# Designing a minibinder for an HTH LytTR-type domain-containing protein

The target is an HTH LytTR-type domain-containing protein from Paraphotobacterium marinum.

Target sequence: MEVTGDKSKSNKQNEKYFSVNALNQNIVVKENEIMRVESSGNYVHLHTTEHFFPMRQTLTTLLKELSGNFIQIKRGVVVNLKYVLDLNNNEMVLINEDRYTVSEKYIDELNLAWKNYA

Starting binder sequence: SSERLRELARRFARRLREELGLEAAEELLDGGDVDLIVSLPRGALQYVIDQDDNIEVKPPPPDEAREVAARVEEIFARQ

Predicted structure:
Amino acid sequence: MEVTGDKSKSNKQNEKYFSVNALNQNIVVKENEIMRVESSGNYVHLHTTEHFFPMRQTLTTLLKELSGNFIQIKRGVVVNLKYVLDLNNNEMVLINEDRYTVSEKYIDELNLAWKNYA
Amino acid sequence: SSERLRELARRFARRLREELGLEAAEELLDGGDVDLIVSLPRGALQYVIDQDDNIEVKPPPPDEAREVAARVEEIFARQ
């Protein structure tokens, strides 16, 4: 439990930006707009609530760059806890009403992160 | 060669515009592969064309884009 008056409440990681290449230009995606990341090999889709963008990057490397609000929930899928509406047992619901079954491998770490986030 | 792959990607982009109304742009990657970035109303699909003329969407399309990706891939297959 944190000591009163010693607590820092600023989110220090919400200013990151990711450039993705589309339509002959770099599109800038703010980290705090990313709802989830889906990956396959060296490629990811960054999903906001309205759009998805491809980026050439591994999930492992990308996770090192993302803030602590991002957590893996199954193979190839990372979510931003900011956009989680509910987590009950192993079922996660995002604010856009998408649903995920969280893999057994990740559920303990996710429950701890969600407890501390909420 | 890289010029050949870029021209192939440009032909695909023309077919996508003409047949599906989709805009696409190619970019040469380090190593000589070519990305073809296809714009969709809700996002973009990246197709990678390798030195053997194989073309594959990377990463796989999200569910909401699966049907349009299939139509794009039919165009790529026809020649």

Every structure and outcome here is a computed prediction, untested by experiment.

## 1. Mutant I37S, A44Y

What verdict would you give the binder substitutions I37S and A44Y?

Result: Favourable; predicted binding goes up, and this mutant becomes the running best.

On the binder's third strand, A44 packs against target P54 and forms a backbone hydrogen bond with target F52. Tyrosine keeps both and extends across target A22, L23, I27 and F53, a nonpolar patch suited to a large ring. On the second strand, S37 retains isoleucine's contact with target A22, adding packing on target L23 and a hydrogen bond to its backbone. Binder E26 gains a backbone hydrogen bond to target N24, while binder R42 loses its salt bridge and hydrogen bond to target E50. Either substitution, or both, could account for the gain.

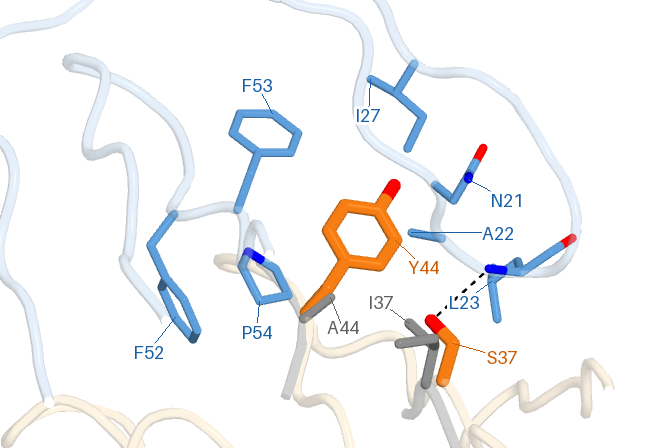
A44Y and I37S near target A22, L23, I27, F53 and P54, with old side chains gray, new ones orange and target residues blue. In every panel, a dashed line is a polar contact in that particular model; the text goes by what most predictions agree on, which may be fewer bonds.

## 2. Mutant R42F, P59I

Is predicted binding lost with R42F and P59I?

Result: Yes, it declines sharply, and the running best stays.

Both positions lie in binder loops. F42 keeps arginine's backbone hydrogen bond with target F52 and adds packing against it. I59 still meets target Y43, V44 and H45, but loses proline's contact with P54. These small changes hardly explain so large a drop. Losing proline's rigidity or arginine's charge may matter, but the two cannot be separated here.

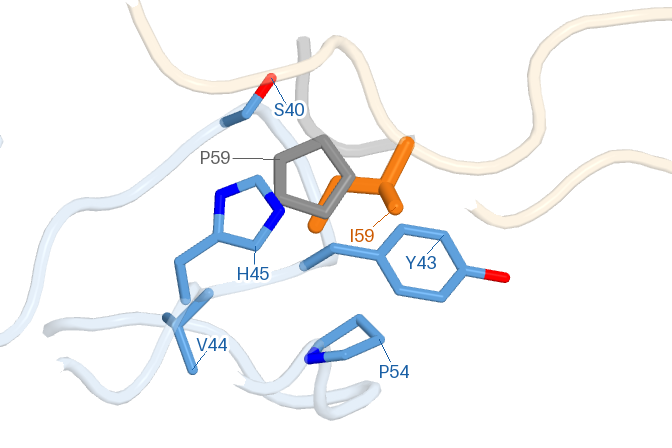
P59I beside target S40, Y43, V44, H45 and P54.

## 3. Mutant R42I, Y44H

If we introduce R42I and Y44H, should we expect the binder to improve?

Result: No, expect a steep decline; neither substitution is kept.

In the running best, binder R42 and Y44 both form backbone hydrogen bonds with target F52, and Y44 covers the nonpolar patch. The mutant cannot be placed reliably on the target, so its contacts are unknown. Histidine, smaller and more polar than tyrosine, may suit that patch poorly, and branched isoleucine may strain the loop.

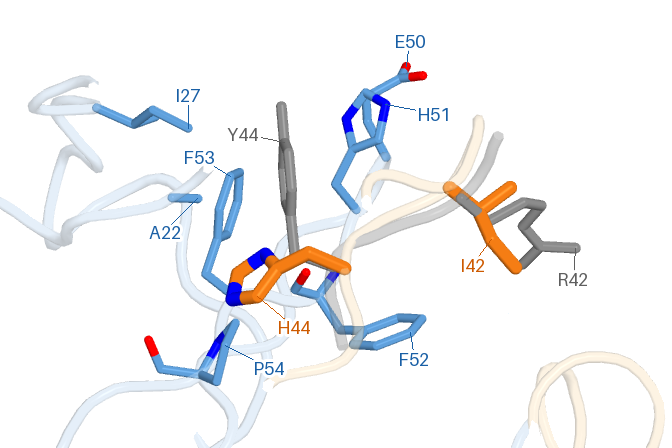
Y44H and R42I, laid onto the earlier pose, near target A22, I27, E50, F52 and P54.

## 4. Mutant E27L, K58R

How would you rate E27L with K58R for binding the target?

Result: Strongly unfavourable; predicted binding falls far below the running best.

Binder E27, on the first strand, only grazes target N21 and N24, while K58, in a loop, packs on target Y43. Leucine removes a charge beside polar residues, and arginine keeps a charge but broadens the side chain's tip. No dependable bound structure emerges to show which matters.

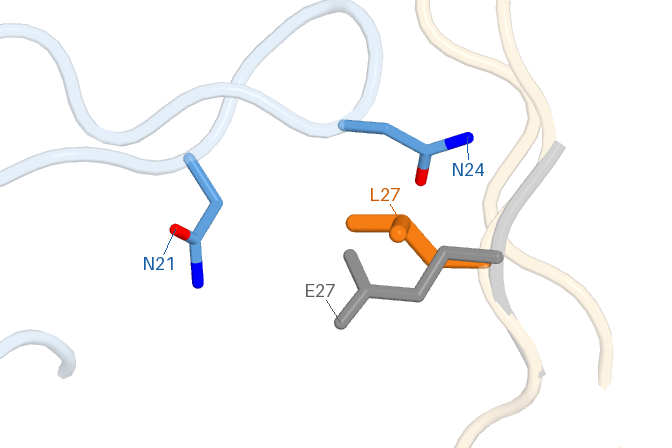
E27L, laid onto the earlier pose, beside target N21 and N24.

## 5. Mutant L29E, P41I

Do L29E and P41I cost the binder predicted affinity?

Result: Yes, a great deal, so both are dropped.

Binder L29, on the first strand, packs on target R56 in the starting design but has no consistent partner in the running best. Loop residue P41 just brushes target H51. Glutamate might in principle pair with R56, yet the mutant's position on the target is uncertain. Such sparse contacts leave the decline unexplained, though removing proline could loosen the loop.

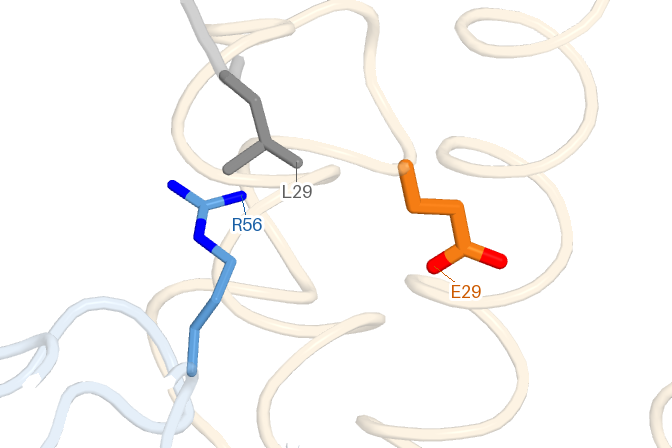
L29E, laid onto the earlier pose, near target R56.

## 6. Mutant E23I, A25Y

Should we expect E23I and A25Y to improve the binder?

Result: No, expect a large decline; the running best is unchanged.

Binder E23, in a loop, lightly touches target L23, and binder A25, on the first strand, packs against that same leucine. More hydrophobic side chains seem reasonable partners for it, but no trustworthy binding arrangement is found. Tyrosine may be too bulky for alanine's space, although E23I could also be responsible.

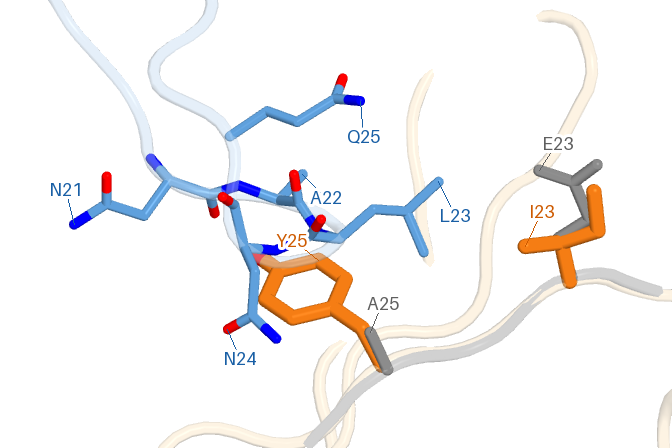
A25Y and E23I, laid onto the earlier pose, near target A22, L23 and N24.

## 7. Mutant V48P

What is your verdict on V48P?

Result: Unfavourable; predicted binding goes down, and valine stays.

On the binder's third strand, V48 makes only glancing contact with target Y43, whereas proline packs against it. Binder L29, D35 and R42 gain contacts with target R56, Y43 and E50, respectively. Meanwhile binder E26 loses its hydrogen bond to target N24, S37 its packing on target L23, and P59 its packing on target P54. Proline restricts the backbone, which may force an unhelpful adjustment in this design.

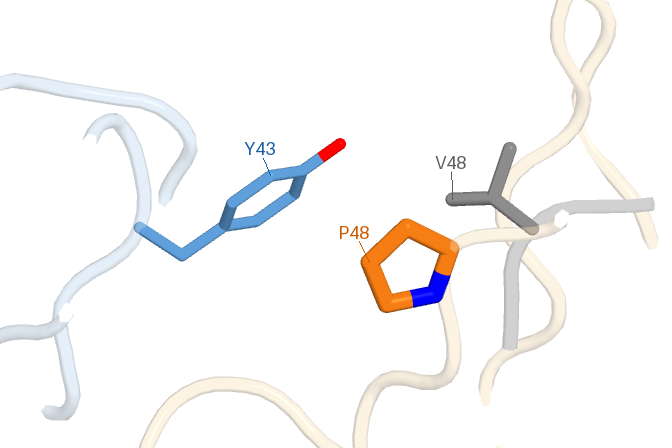
V48P beside target Y43.

## 8. Mutant Q46V

Is predicted binding lost with Q46V?

Result: No, it is gained, and Q46V joins I37S and A44Y in the running best.

Binder Q46, on the third strand, packs on target P54. Valine reaches both P54 and Y43. It favours strand geometry and offers these rings a compact nonpolar surface, which plausibly explains the gain. Binder E27 also forms a salt bridge with target R56, and binder D35 packs against and hydrogen bonds to target Y43. Binder S37, P59 and P60 give up packing on target L23, P54 and S40, respectively.

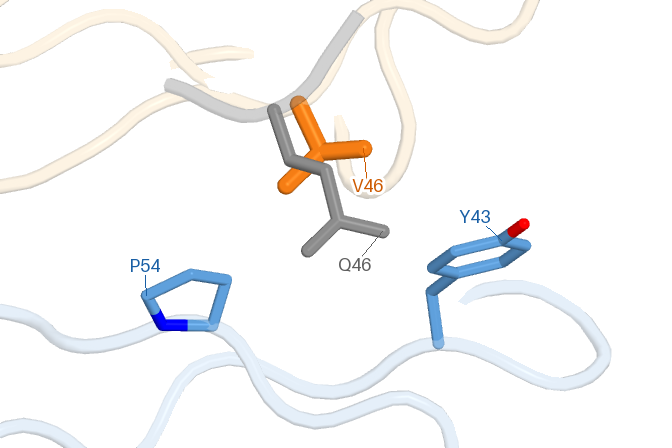
Q46V with target Y43 and P54.

## 9. Mutant Y44L

If we introduce Y44L, should we expect an improvement?

Result: No, expect no meaningful change; tyrosine is retained.

Binder L44 preserves the backbone hydrogen bond with target F52 and the packing on L23 and P54, but no longer reaches A22, I27 or F53. Binder A25 picks up target N24, while E26 loses its bond to that residue and V46 loses target Y43. A sizeable hydrophobic side chain apparently suffices here, even without tyrosine's full reach.

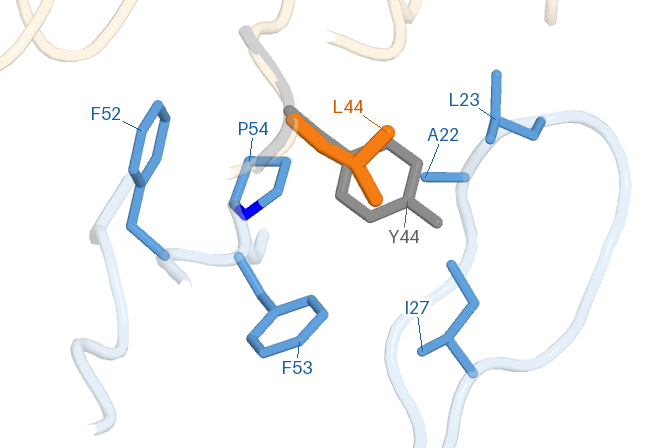
Y44L among target A22, L23, I27, F52, F53 and P54.

## 10. Mutant V48P, P60A

What verdict would you give V48P together with P60A?

Result: Unfavourable; predicted binding drops, and the pair is not adopted.

Binder position 48 packs on target Y43 as either valine or proline. In the loop, P60 skims target S40 and H45, and alanine skims only H45. Binder E26 loses its backbone hydrogen bond to target N24. These modest differences do not identify the cause.

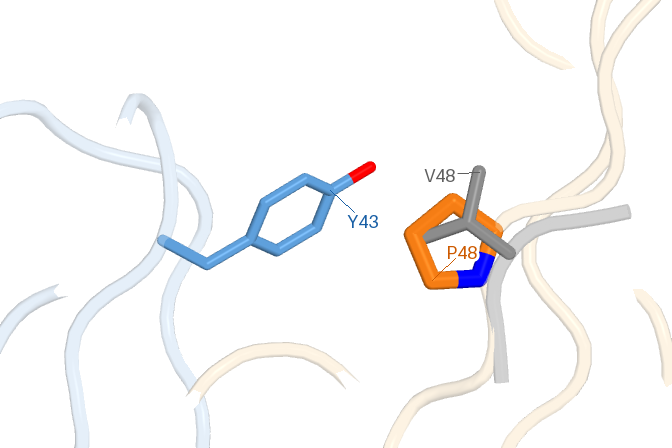
V48P, from the double mutant, beside target Y43.

## 11. Mutant L45H

Does L45H weaken predicted binding?

Result: Yes, it declines, so leucine stays.

Binder L45, on the third strand, packs against target F52. Histidine trades that contact for a hydrogen bond to the target's own H45. Binder E23 and S37 gain packing on target L23, and L40 on target F52, but binder S39 leaves L23, and V46 and K58 leave target Y43. The new polar bond seems a poor exchange for leucine's hydrophobic fit.

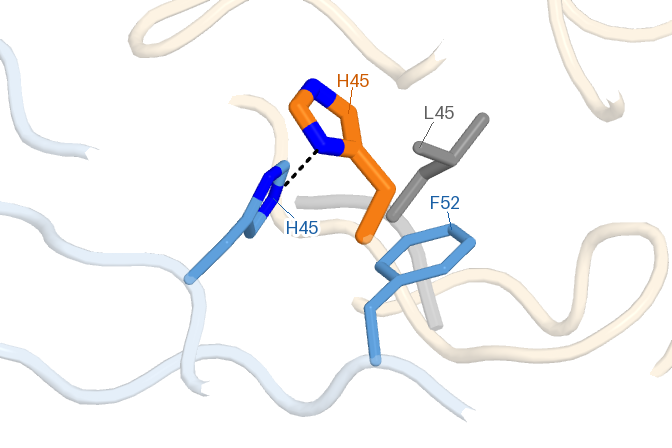
The binder's L45H near target H45 and F52.

## 12. Mutant P60Q

Would you expect P60Q to improve the binder?

Result: No, expect much the same binding; the running best stands.

Binder P60 has only marginal contact with target S40 and H45, and glutamine has equally marginal contact with H45. This loop position probably contributes little to the interface, leaving room for a flexible polar residue.

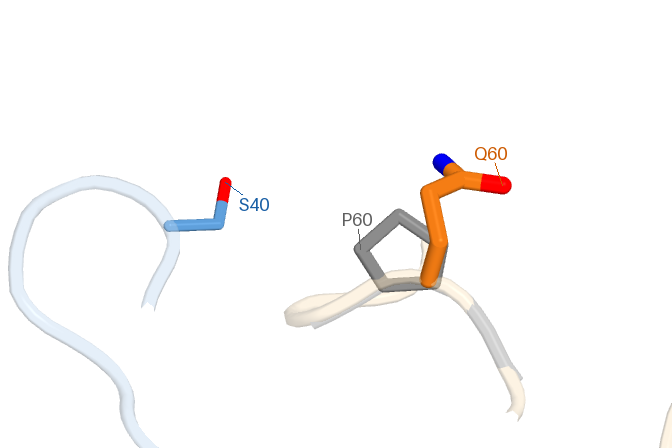
P60Q near target S40.

## 13. Mutant E26L

How would you judge E26L for binding the target?

Result: Unfavourable; predicted binding goes down, and glutamate is kept.

Binder E26, on the first strand, hydrogen bonds through its backbone to target N24. With leucine, only a faint contact remains. Because the bond uses the backbone, the effect is presumably indirect, perhaps a small strand shift. Leucine also finds no nonpolar partner on the target.

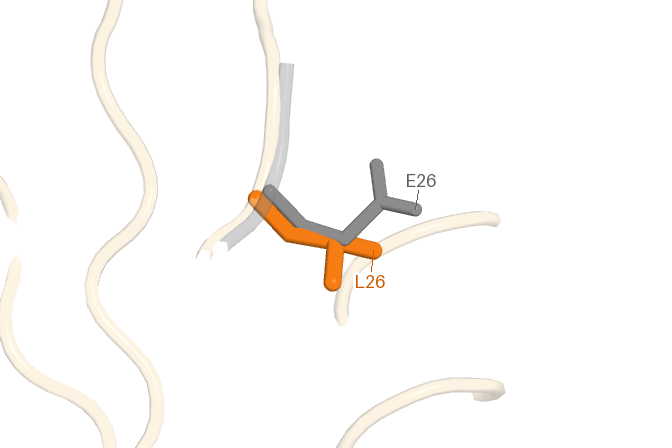
E26L, with no target residue close enough to be drawn.

## 14. Mutant P60A

Is predicted binding lost with P60A alone?

Result: No, it is preserved, though with no gain the running best stays.

Like glutamine, alanine at binder position 60 gives up the light touch on target S40 and keeps that on H45. The decline in mutant 10 therefore seems to involve V48P, alone or in combination with P60A.

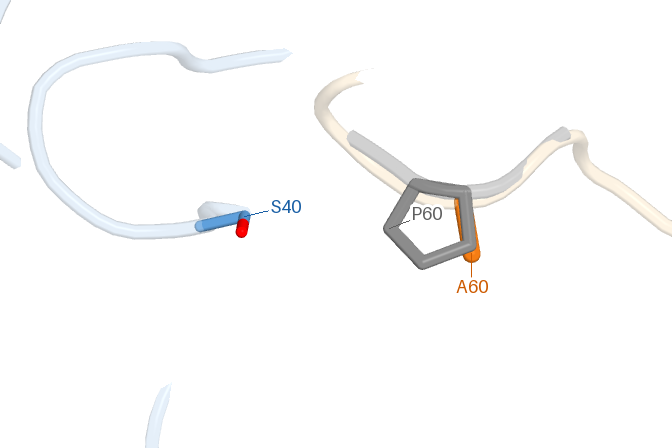
P60A near target S40.

## 15. Mutant D35Q, P60Y

If we introduce D35Q and P60Y, should we expect the binder to improve?

Result: No, expect a steep decline; both are discarded.

Binder D35, on the second strand, forms a salt bridge with target R56 and both packs on and hydrogen bonds to target Y43. Neutral glutamine hydrogen bonds to both but loses the salt bridge and the packing. Binder Y60 scarcely meets target H45, and E26 loses its bond to target N24. Since position 60 tolerates alanine and glutamine, the lost charge is the likelier cause, but bulky tyrosine is untested alone.

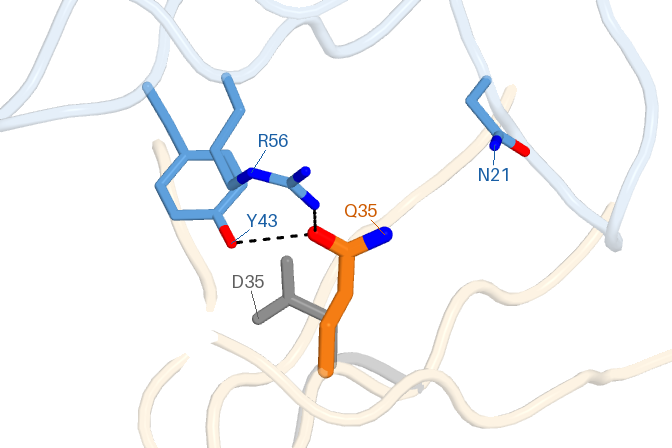
D35Q near target N21, Y43 and R56.

## 16. Mutant P59Y

What verdict would you give P59Y?

Result: Strongly unfavourable; predicted binding plunges, and proline stays.

Binder P59 nestles against target S39, S40, Y43, V44 and H45. Tyrosine contacts just Y43 and P54, and the binder shifts on the target. Binder E27 loses its salt bridge with target R56, A25 leaves target L23, and E26 loses its bond to target N24. New packing by binder E27 on N24 and by R42 on target H51 and F52 does not compensate. The site appears to need a compact, rigid residue, which also fits mutant 2.

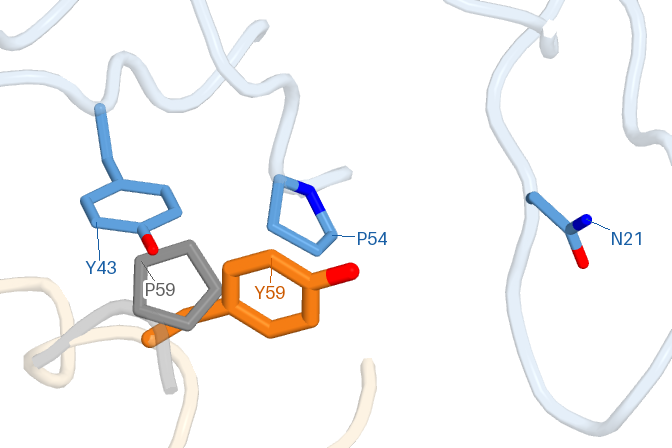
P59Y near target N21, Y43 and P54, with the old binder laid onto the new pose.

## 17. Mutant S39D

Is predicted binding lost with S39D?

Result: Yes, it declines heavily, leaving the running best in place.

Binder position 39, on the second strand, packs on target L23 as either serine or aspartate. Holding a charge against leucine is probably costly, because it sheds water without gaining a partner. Binder S37, Y44 and E64 gain contacts, but the binder loses E27's salt bridge to target R56, D35's packing on target Y43 and E26's bond to target N24.

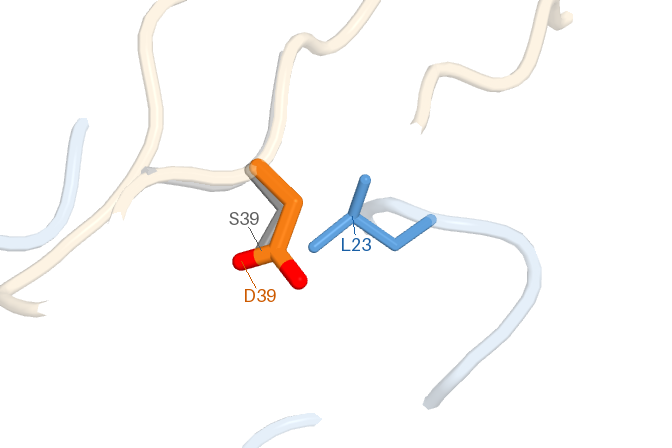
S39D beside target L23.

## 18. Mutant V48P

If we introduce V48P alone, now with V46 present, should we expect an improvement?

Result: Yes, improvement is expected, and this mutant becomes the running best.

Binder P48 packs on target Y43, as valine does. Binder E26 loses its bond to target N24, so that bond is evidently dispensable, and P59 loses target S40. The contacts do not explain the gain. This design differs from mutant 7 only by Q46V, and from mutant 10 only by retaining P60, suggesting that proline's benefit depends on the surrounding sequence.

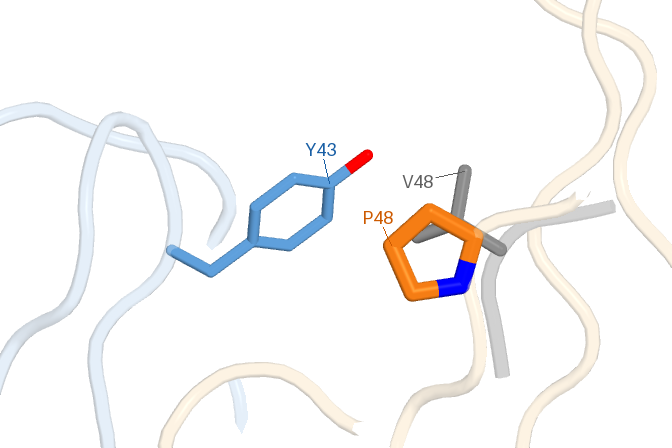
V48P, in the design carrying V46, beside target Y43.

## What this target wants from a binder

The overall best is mutant 18, carrying I37S, A44Y, Q46V and V48P. It has a confidently modelled interface and is predicted to bind far better than the starting design.

Final binder sequence: SSERLRELARRFARRLREELGLEAAEELLDGGDVDLSVSLPRGYLVYPIDQDDNIEVKPPPPDEAREVAARVEEIFARQ

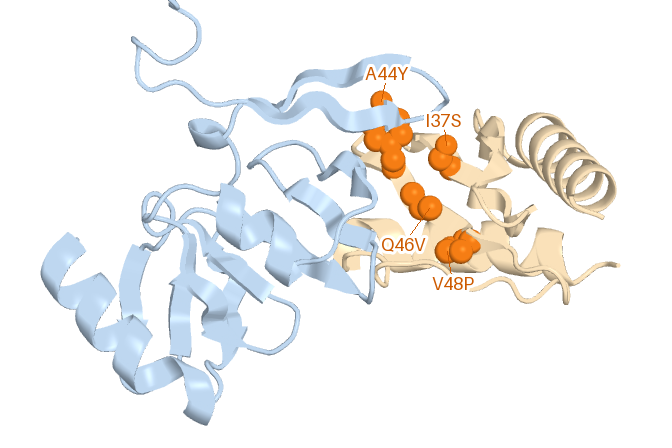
The final complex, with the target pale blue, the binder pale orange and side chains that differ from the start as orange spheres.

The predictions favour a hydrophobic third strand on the binder. Position 44 suits tyrosine or leucine over target L23 and P54, with its backbone bonded to target F52. Position 45 suits leucine against target F52, and position 46 suits valine against target Y43 and P54. Proline at 48 helps only in the design carrying both V46 and P60.

Around that strand, they favour compact binder P59 against target Y43, V44 and H45, and uncharged binder S39 against target L23. Acidic binder E27 and D35 pair with target R56, and binder R42 with target E50, although these three are changed only in double mutants. Binder position 60 accepts alanine or glutamine as single substitutions.

The predictions argue against tyrosine at binder position 59, aspartate at 39, histidine at 45 and leucine at 26, and against assuming that a substitution behaves alike in every background.